The binder covers a surface of a DUF695 domain-containing protein from Porphyromonadaceae that is made up of a helix, the loop that follows it and the neighbouring strands. The binder is an antibody Fv, numbered sequentially along each chain. Its residues are labelled heavy or light, and all others belong to the target. Every structure and binding effect described here is a computed prediction, not a measurement.

Target sequence: MKLTDRWFTSISEDEKGNIVFVNGRLELDEFRLSGKLKIRIEIRWSYEADEQGLPTESAGKQIEEIELLIRKAMEKDKLAIMTGNYTGGGTKYWVYYARTERVFGERLNEVLAPYETLPLEIECEVDTDWEEYLDMLSMKDENSI

Starting binder: VH: QVQLQESGPGLVKPSETLSLTCTVSGFSKFIEYLHWVRQAPGKGLEWLGVIDTNGDTNYNTPFTSRLTISVDTSKNQFSLKLSSVTAADTAVYYCAREQPYPGDHWGQGTLVTVSS VL: EIVLTQSPDFQSVTPKEKVTITCRASQSVGSKLHWYQQKPDQSPKLLIKHATYLASGIPSRFSGSGSGTDFTLTINSLEAEDAATYYCQQFNSYPLTFGQGTKLEIK

A model of the two together, with the target as the first chain:
């Protein structure tokens, strides 16, 4: 299966009216239909926000650095792939679909071992048909920028 | 805030079954792993086995015939049963929680003495 | 099963000295090795994660090195509170295994 680096960006709002930037990954049908990546993993980072609910410059730089480290580590052998991310309202979300939660957790701890414990919250659920990803994709043509 | 608490009888008679419970505060819908480790007085650490919140287990080879680890997610409880105990099973028993991030957290341990 | 052999089993050490403890695995564990400190009547406490990284809140006098089969825990300038038993533990494969332990005493 070939993993491409094609994305769309959309704008949404949370329940409080804060702007939320949505980045969704494209061309993932082979991965979705393979049935191999059944575990949806959501990593939430509560960052220092400006008045609009977006990251401060320093928070944004740190989030981007960590995002790249995690993504490279997970995608090198397709243990997991990032399918989307959300930024707004004081929170960054990264969404992965993974083969196993256990090996994902082991690799995450290995990647982040050089760092002090980051303010991450992690949730996992089985989503064999990628329903959450498909819901996110529905935003592509409605609020694209 | 994660708390792990081992509980159970401190004294068990030879040939009977050792039974312990580990209560974990704050179970989520995650798959989490709970390990049991023991330490005989004056000895090193010995891994007994692991269970996830779906009930899937892996036991250390010497214990496969005597050890049962189980989970009741409605009660946030994990259980250990070790049958046919002898004095060699006298130890401090620990539970340890494995999470995706930031990692492992250990309980305080509970001493179980096997004596007539 | 991966056997971890620590050396030495026991060492009596003067404060401020450098201490080196080794752990040898019977087969490669990559960097999937932790170091624990255990004081009497306490649970093990994580010192070094993934062979080389300090766990949160651990003093910088502790360090870890190695990969594959040969690992070292180093304490630069030993403090009195470092009197404890030290264990290596591999998490590369089940069953998870610990070294037999290294007991450090302070003179």
């Amino acid at each position: 299966m070939k993993l491409t680096d094609r994305w769309f960006t959309s704008i949404s709002e949370d329940e409080k009216g804060n702007i939320v930037f949505v980045n969704g990954r494209l061309e993932l049908d082979e991965f979705r239909l393979s049935g191999k990546l059944k575990i949806r993993i959501e990593i939430r980072w509560s960052y220092e926000a400006d008045e609009q609910g977006l990251p401060t410059e320093s928070a944004g730089k740190q989030i981007e650095e960590i995002e790249l480290l995690i993504r490279k580590a997970m995608e090198k052998d397709k243990l997991a792939i990032m399918t989307g991310n959300y930024t707004g309202g004081g929170t960054k979300y990264w969404v992965y679909y993974a083969r196993t939660e256990r090996v994902f957790g082991e690799r995450l701890n290995e990647v982040l071992a050089p760092y002090e414990t980051l303010p991450l919250e992690i949730e996992c659920e089985v989503d064999t048909d990628w329903e959450e990803y498909l819901d996110m994709l529905s935003m592509k043509d409605e609020n694209s920028i | 805030q994660v708390q792990l608490q081992e509980s159970g009888p401190g004294l068990v008679k030879p040939s009977e079954t050792l039974s312990l419970t580990c209560t974990v505060s704050g179970f989520s819908k995650f798959i989490e792993y709970l390990h049991w480790v023991r330490q005989a007085p004056g000895k090193g650490l010995e891994w007994l086995g692991v269970i996830d919140t779906n009930g899937d287990t892996n036991y250390n080879t010497p214990f496969t015939s005597r050890l049962t680890i189980s989970v009741d997610t409605s009660k946030n409880q994990f259980s250990l049963k070790l049958s046919s105990v002898t004095a060699a099973d006298t130890a401090v028993y620990y539970c340890a929680r494995e999470q995706p991030y930031p990692g492992d957290h250990w309980g305080q341990g509970t001493l179980v003495t096997v004596s007539s | 099963e991966i056997v971890l052999t620590q050396s030495p089993d026991f060492q009596s050490v003067t404060p401020k000295e450098k201490v080196t403890i080794t752990c040898r695995a019977s087969q490669s564990v990559g960097s999937k090795l932790h170091w624990y400190q255990q004081k009497p009547d306490q649970s093990p406490k994580l010192l070094i994660k993934h062979a080389t990284y300090l766990a949160s809140g651990i003093p910088s006098r502790f360090s870890g090195s190695g990969s594959g089969t040969d690992f070292t825990l180093t304490i630069n300038s030993l403090e009195a509170e470092d009197a404890a038993t030290y264990y290596c533990q591999q998490f590369n494969s089940y069953p998870l295994t610990f070294g037999q332990g290294t007991k450090l005493e302070i003179k």

Each candidate is made from, and compared with, the parent sequence, meaning the best design up to that point.

Against the parent sequence, the heavy P102Y candidate loses on predicted affinity. The proline, in CDR-H3, only grazes target N109 and T117, and with tyrosine the binder has no reliable placement. The loop may need proline's rigidity, or may lack room for an aromatic ring.

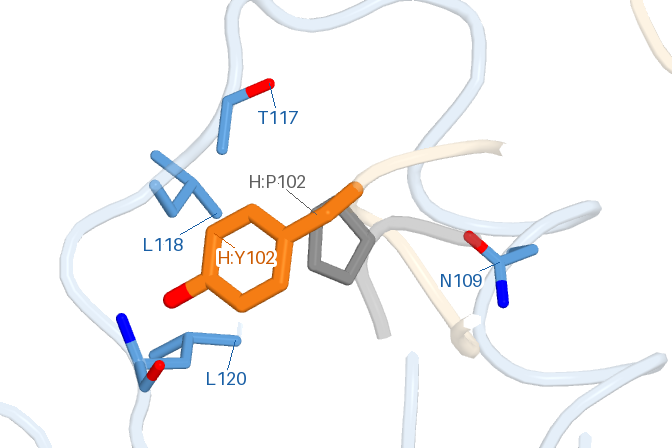
Heavy P102Y laid onto the parent pose, with the old side chain gray, the new one orange and target N109, T117, L118 and L120 blue. Only one of the repeated predictions is pictured each time, with dashes for its possible hydrogen bonds; the text goes by what most predictions agree on, which may be fewer bonds.

The binder with light H50E is a weaker predicted hit than the parent sequence. The CDR-L2 histidine rests against N109 and E110 of the target helix, whereas the glutamate version yields no dependable complex. A negative charge beside target E110 is plausibly repelled.

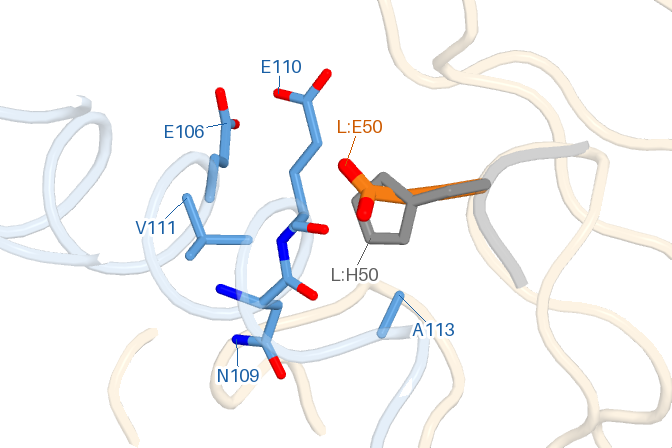
Light H50E on the parent pose, near target N109, E110 and A113.

With heavy Y101N/G103L, the modelled interaction with the target suffers. Heavy Y101 lies among target L108, L112, T117, L120 and I122 and hydrogen bonds to the L118 backbone, while heavy G103 just brushes N109. The candidate's binding mode is uncertain. Asparagine seems a poor match for this largely hydrophobic pocket, but the two effects cannot be separated.

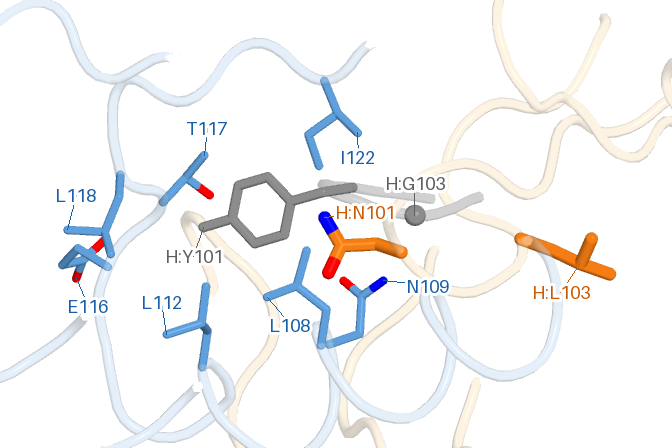
Heavy Y101N/G103L on the parent pose, with target L108, N109, L112 and L118.

In the heavy Y101G candidate, predicted binding is weaker than in the parent sequence. Glycine removes the side chain that fills the pocket, and no clear bound arrangement emerges. Lost packing is the likely cause, perhaps together with a more flexible loop.

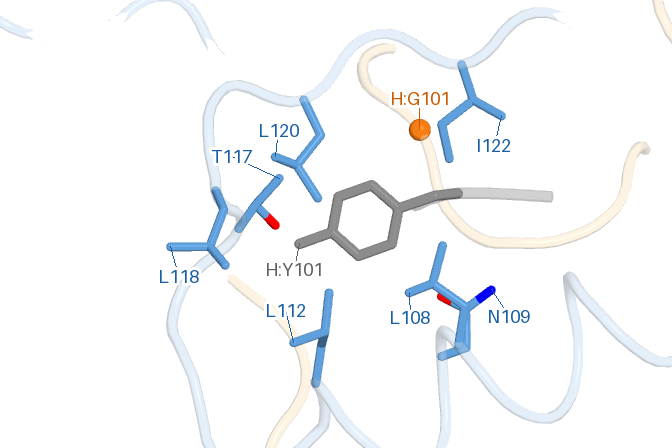
Heavy Y101G on the parent pose, among target L108, L112, L120 and I122.

The heavy Y33D candidate's computed affinity, compared with that of the parent sequence, is lower. This CDR-H1 tyrosine leans on target R102. Aspartate could in principle pair with the arginine, but the binder cannot be placed with confidence, suggesting that the broad ring serves better here than a short acidic group.

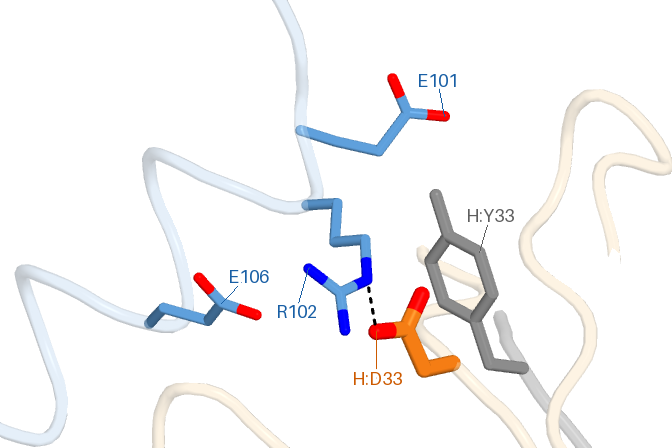
Heavy Y33D beside target E101, R102 and E106.

Relative to the parent sequence, heavy Y101K is predicted to make the antibody a poorer binder. The tyrosine's pocket contacts give way to an ill-defined complex. Lysine is long and partly aliphatic, but burying its charge among leucines is probably costly.

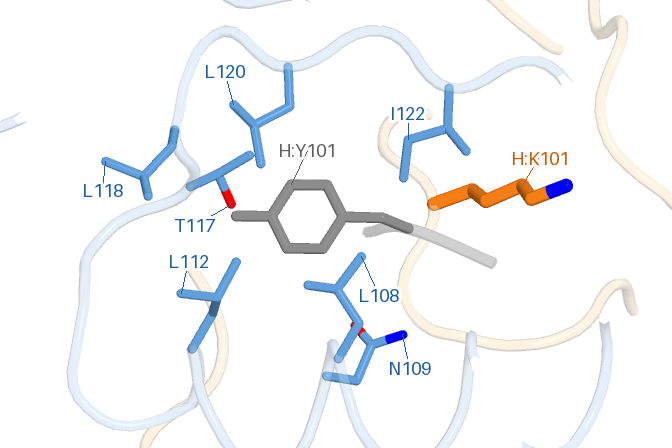
Heavy Y101K on the parent pose, with target L108, L112, L118 and L120.

Against the parent sequence, still the starting binder, heavy S28G wins on predicted affinity by a wide margin. Neither serine nor glycine keeps a steady contact with the target, but nearby heavy F30 gains packing against target I41. Glycine allows backbone angles that other residues disfavor, which may let CDR-H1 seat the phenylalanine better. The replacement is carried forward.

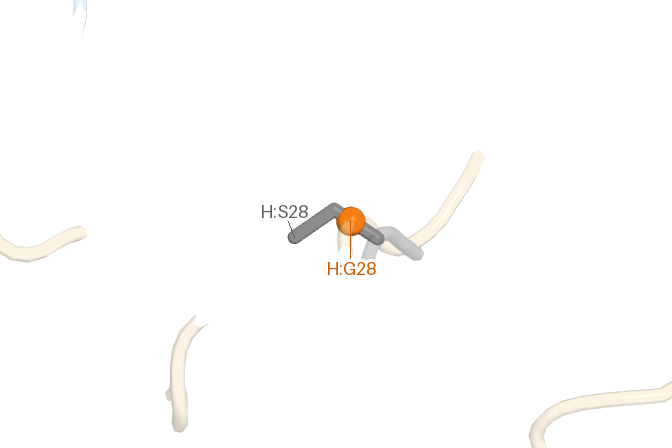
Heavy S28G, with no target residue close enough to be drawn.

The binder with light Y53L is a far weaker predicted hit than the parent sequence. The CDR-L2 tyrosine covers target A113 and P114, where the helix ends, and the leucine version has no trustworthy pose. Aromatic rings stack well on proline, and a branched side chain presumably cannot offer the same flat face.

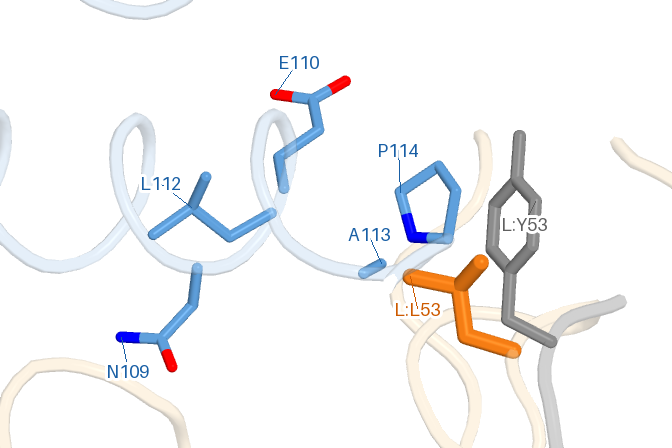
Light Y53L on the parent pose, near target E110, A113 and P114.

With heavy G103S/light S56Y, the modelled interaction suffers greatly. In the parent, heavy G103 skims target N109 and light S56 hydrogen bonds to E116 and T117. The new contacts cannot be assigned. Tyrosine may be too bulky for that polar site, or serine may disturb CDR-H3, and neither is tested alone.

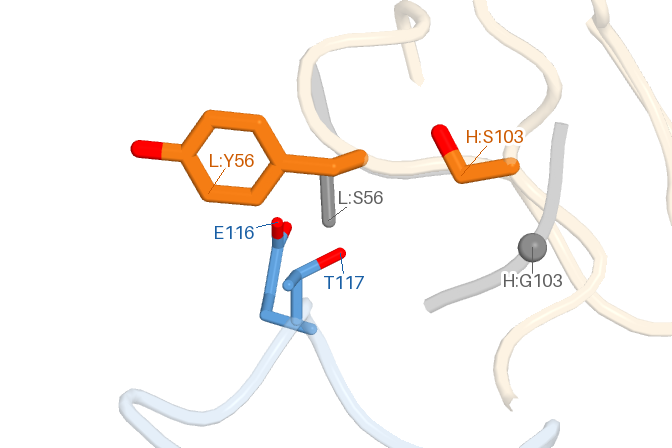
Heavy G103S/light S56Y on the parent pose, with target E116 and T117.

In the heavy P100Y candidate, predicted binding is much weaker than in the parent sequence. The proline's backbone hydrogen bonds to target N109, while the candidate settles into no credible complex. Proline may hold the loop in a shape that presents both this bond and the adjacent heavy Y101.

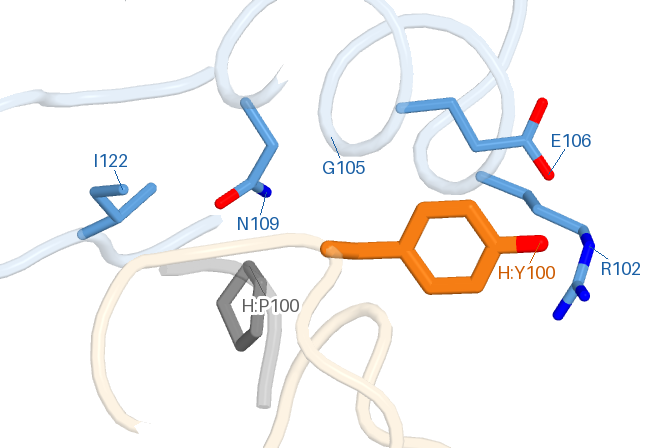
Heavy P100Y on the parent pose, near target G105, E106 and N109.

The heavy Y33H/P100N candidate's computed affinity is far lower than that of the parent sequence. The original residues contact target R102 and N109, respectively, and their successors cannot be reliably located on the target. Either replacement could be responsible, since both positions also fare poorly with the earlier single changes.

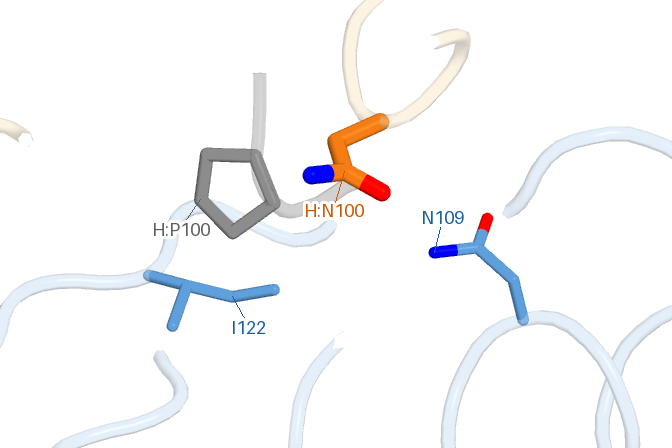
Heavy P100N on the parent pose, with target N109 and I122.

Relative to the parent sequence, heavy Y101R is expected to make the antibody a much poorer binder. The tyrosine here contacts target L112, T117, L118 and L120, whereas arginine leaves the pose unresolved. Although arginine has a flat, hydrogen-bonding head, its charge probably suits the pocket no better than lysine's.

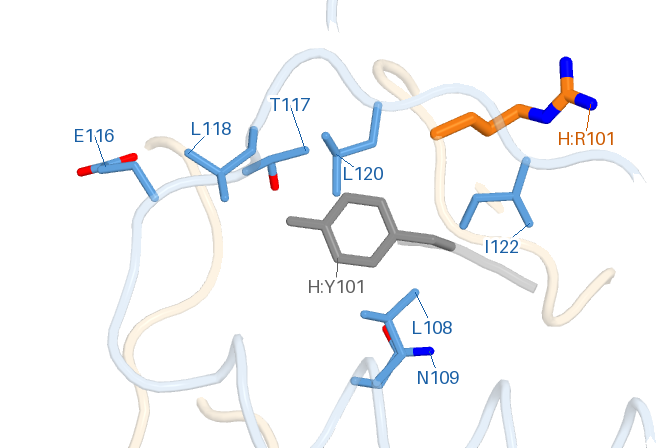
Heavy Y101R on the parent pose, among target T117, L118, L120 and I122.

Against the parent sequence, heavy D104T/light S56N wins on predicted affinity. Light N56 keeps the serine's hydrogen bonds to the side chain and backbone of target T117, gives up the one to E116, and packs against both residues. Heavy position 104 has no stable target contact before or after, and heavy F30 gains contact with target F104. The larger amide may fit the target loop more closely, and removing an aspartate may help near an acidic surface, but the credit cannot be divided. Both replacements are kept.

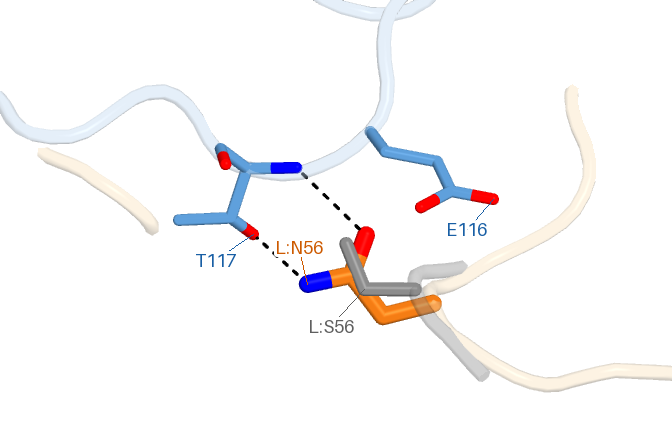
Light S56N beside target E116 and T117.

With heavy Y101K/light Y53L, the modelled interaction suffers severely. One ring is taken from the leucine-lined pocket and the other from target A113 and P114, and no convincing complex remains. Each replacement is unfavorable alone, and neither appears to compensate for the other.

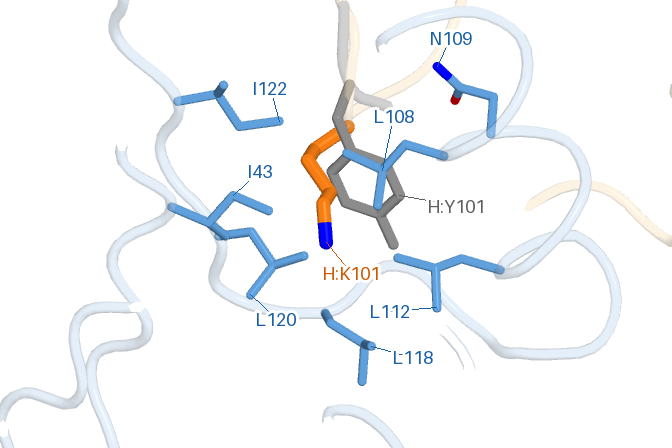
Heavy Y101K on the parent pose, with target L108, L112, L120 and I122.

In the heavy N54H candidate, predicted binding is much stronger than in the parent sequence. The CDR-H2 asparagine makes no lasting contact, whereas histidine hydrogen bonds to target E101. Heavy K29 also gains packing on E123 and a backbone-to-backbone hydrogen bond with C124, and heavy P100 meets G105, although heavy F30 loses F104. The imidazole's longer reach seems to add an anchor that settles neighbouring loops onto the target. This candidate becomes the parent sequence.

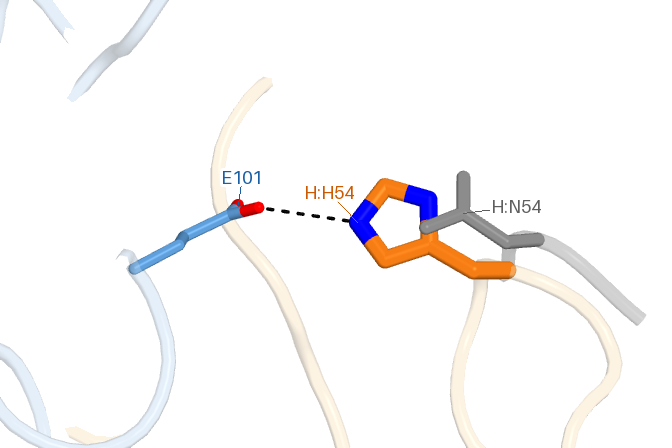
Heavy N54H beside target E101.

The heavy K29F candidate's computed affinity, compared with that of the parent sequence, is far lower. Lysine lies along target E123 and pairs its backbone with C124, while phenylalanine scarcely reaches C124. The hydrogen bonds from the heavy I31 backbone to E101 and from light H50 to N109 also disappear. A bulky nonpolar ring probably fits poorly beside the glutamate and shifts the wider interface.

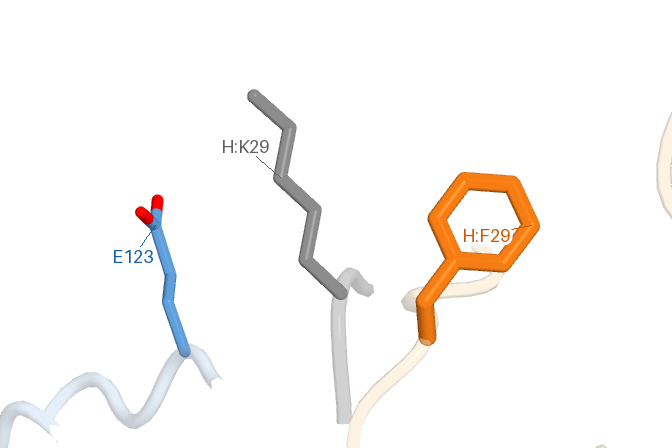
Heavy K29F beside target E123.

The best design overall carries heavy S28G/N54H/D104T and light S56N, and is predicted to bind far better than the starting binder, with a confidently modelled interface.

Final binder: VH: QVQLQESGPGLVKPSETLSLTCTVSGFGKFIEYLHWVRQAPGKGLEWLGVIDTHGDTNYNTPFTSRLTISVDTSKNQFSLKLSSVTAADTAVYYCAREQPYPGTHWGQGTLVTVSS VL: EIVLTQSPDFQSVTPKEKVTITCRASQSVGSKLHWYQQKPDQSPKLLIKHATYLANGIPSRFSGSGSGTDFTLTINSLEAEDAATYYCQQFNSYPLTFGQGTKLEIK

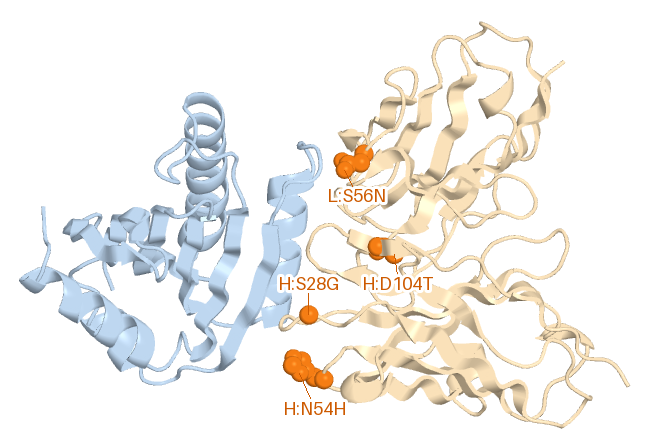
The whole final complex, with the target pale blue, the binder pale orange and the side chains that differ from the start as orange spheres.

For this target, the predictions favor a tyrosine at heavy 101, packed among target L112, T117, L118 and L120 and hydrogen bonded to the L118 backbone, with prolines at heavy 100 and 102. Other rings surround it: heavy F30 spans the helix and strands, heavy Y33 rests on R102, light H50 meets N109 and E110, and light Y53 covers A113 and P114.

At the polar margins, the favored residues are histidine at heavy 54 for target E101, lysine at heavy 29 along E123, and a compact hydrogen-bonding side chain at light 56 for T117, with asparagine tested only alongside heavy T104. The final model also has a salt bridge from heavy D52 to R102 and hydrogen bonds from light K49 to the backbone of A113 and Y115, though neither binder position is varied. Glycine is favored at heavy 28, apparently through loop shape.

The predictions disfavor glycine or a positive charge at heavy 101, acidic residues at heavy 33 and light 50, leucine at light 53, and large aromatic rings at heavy 29, 100 and 102.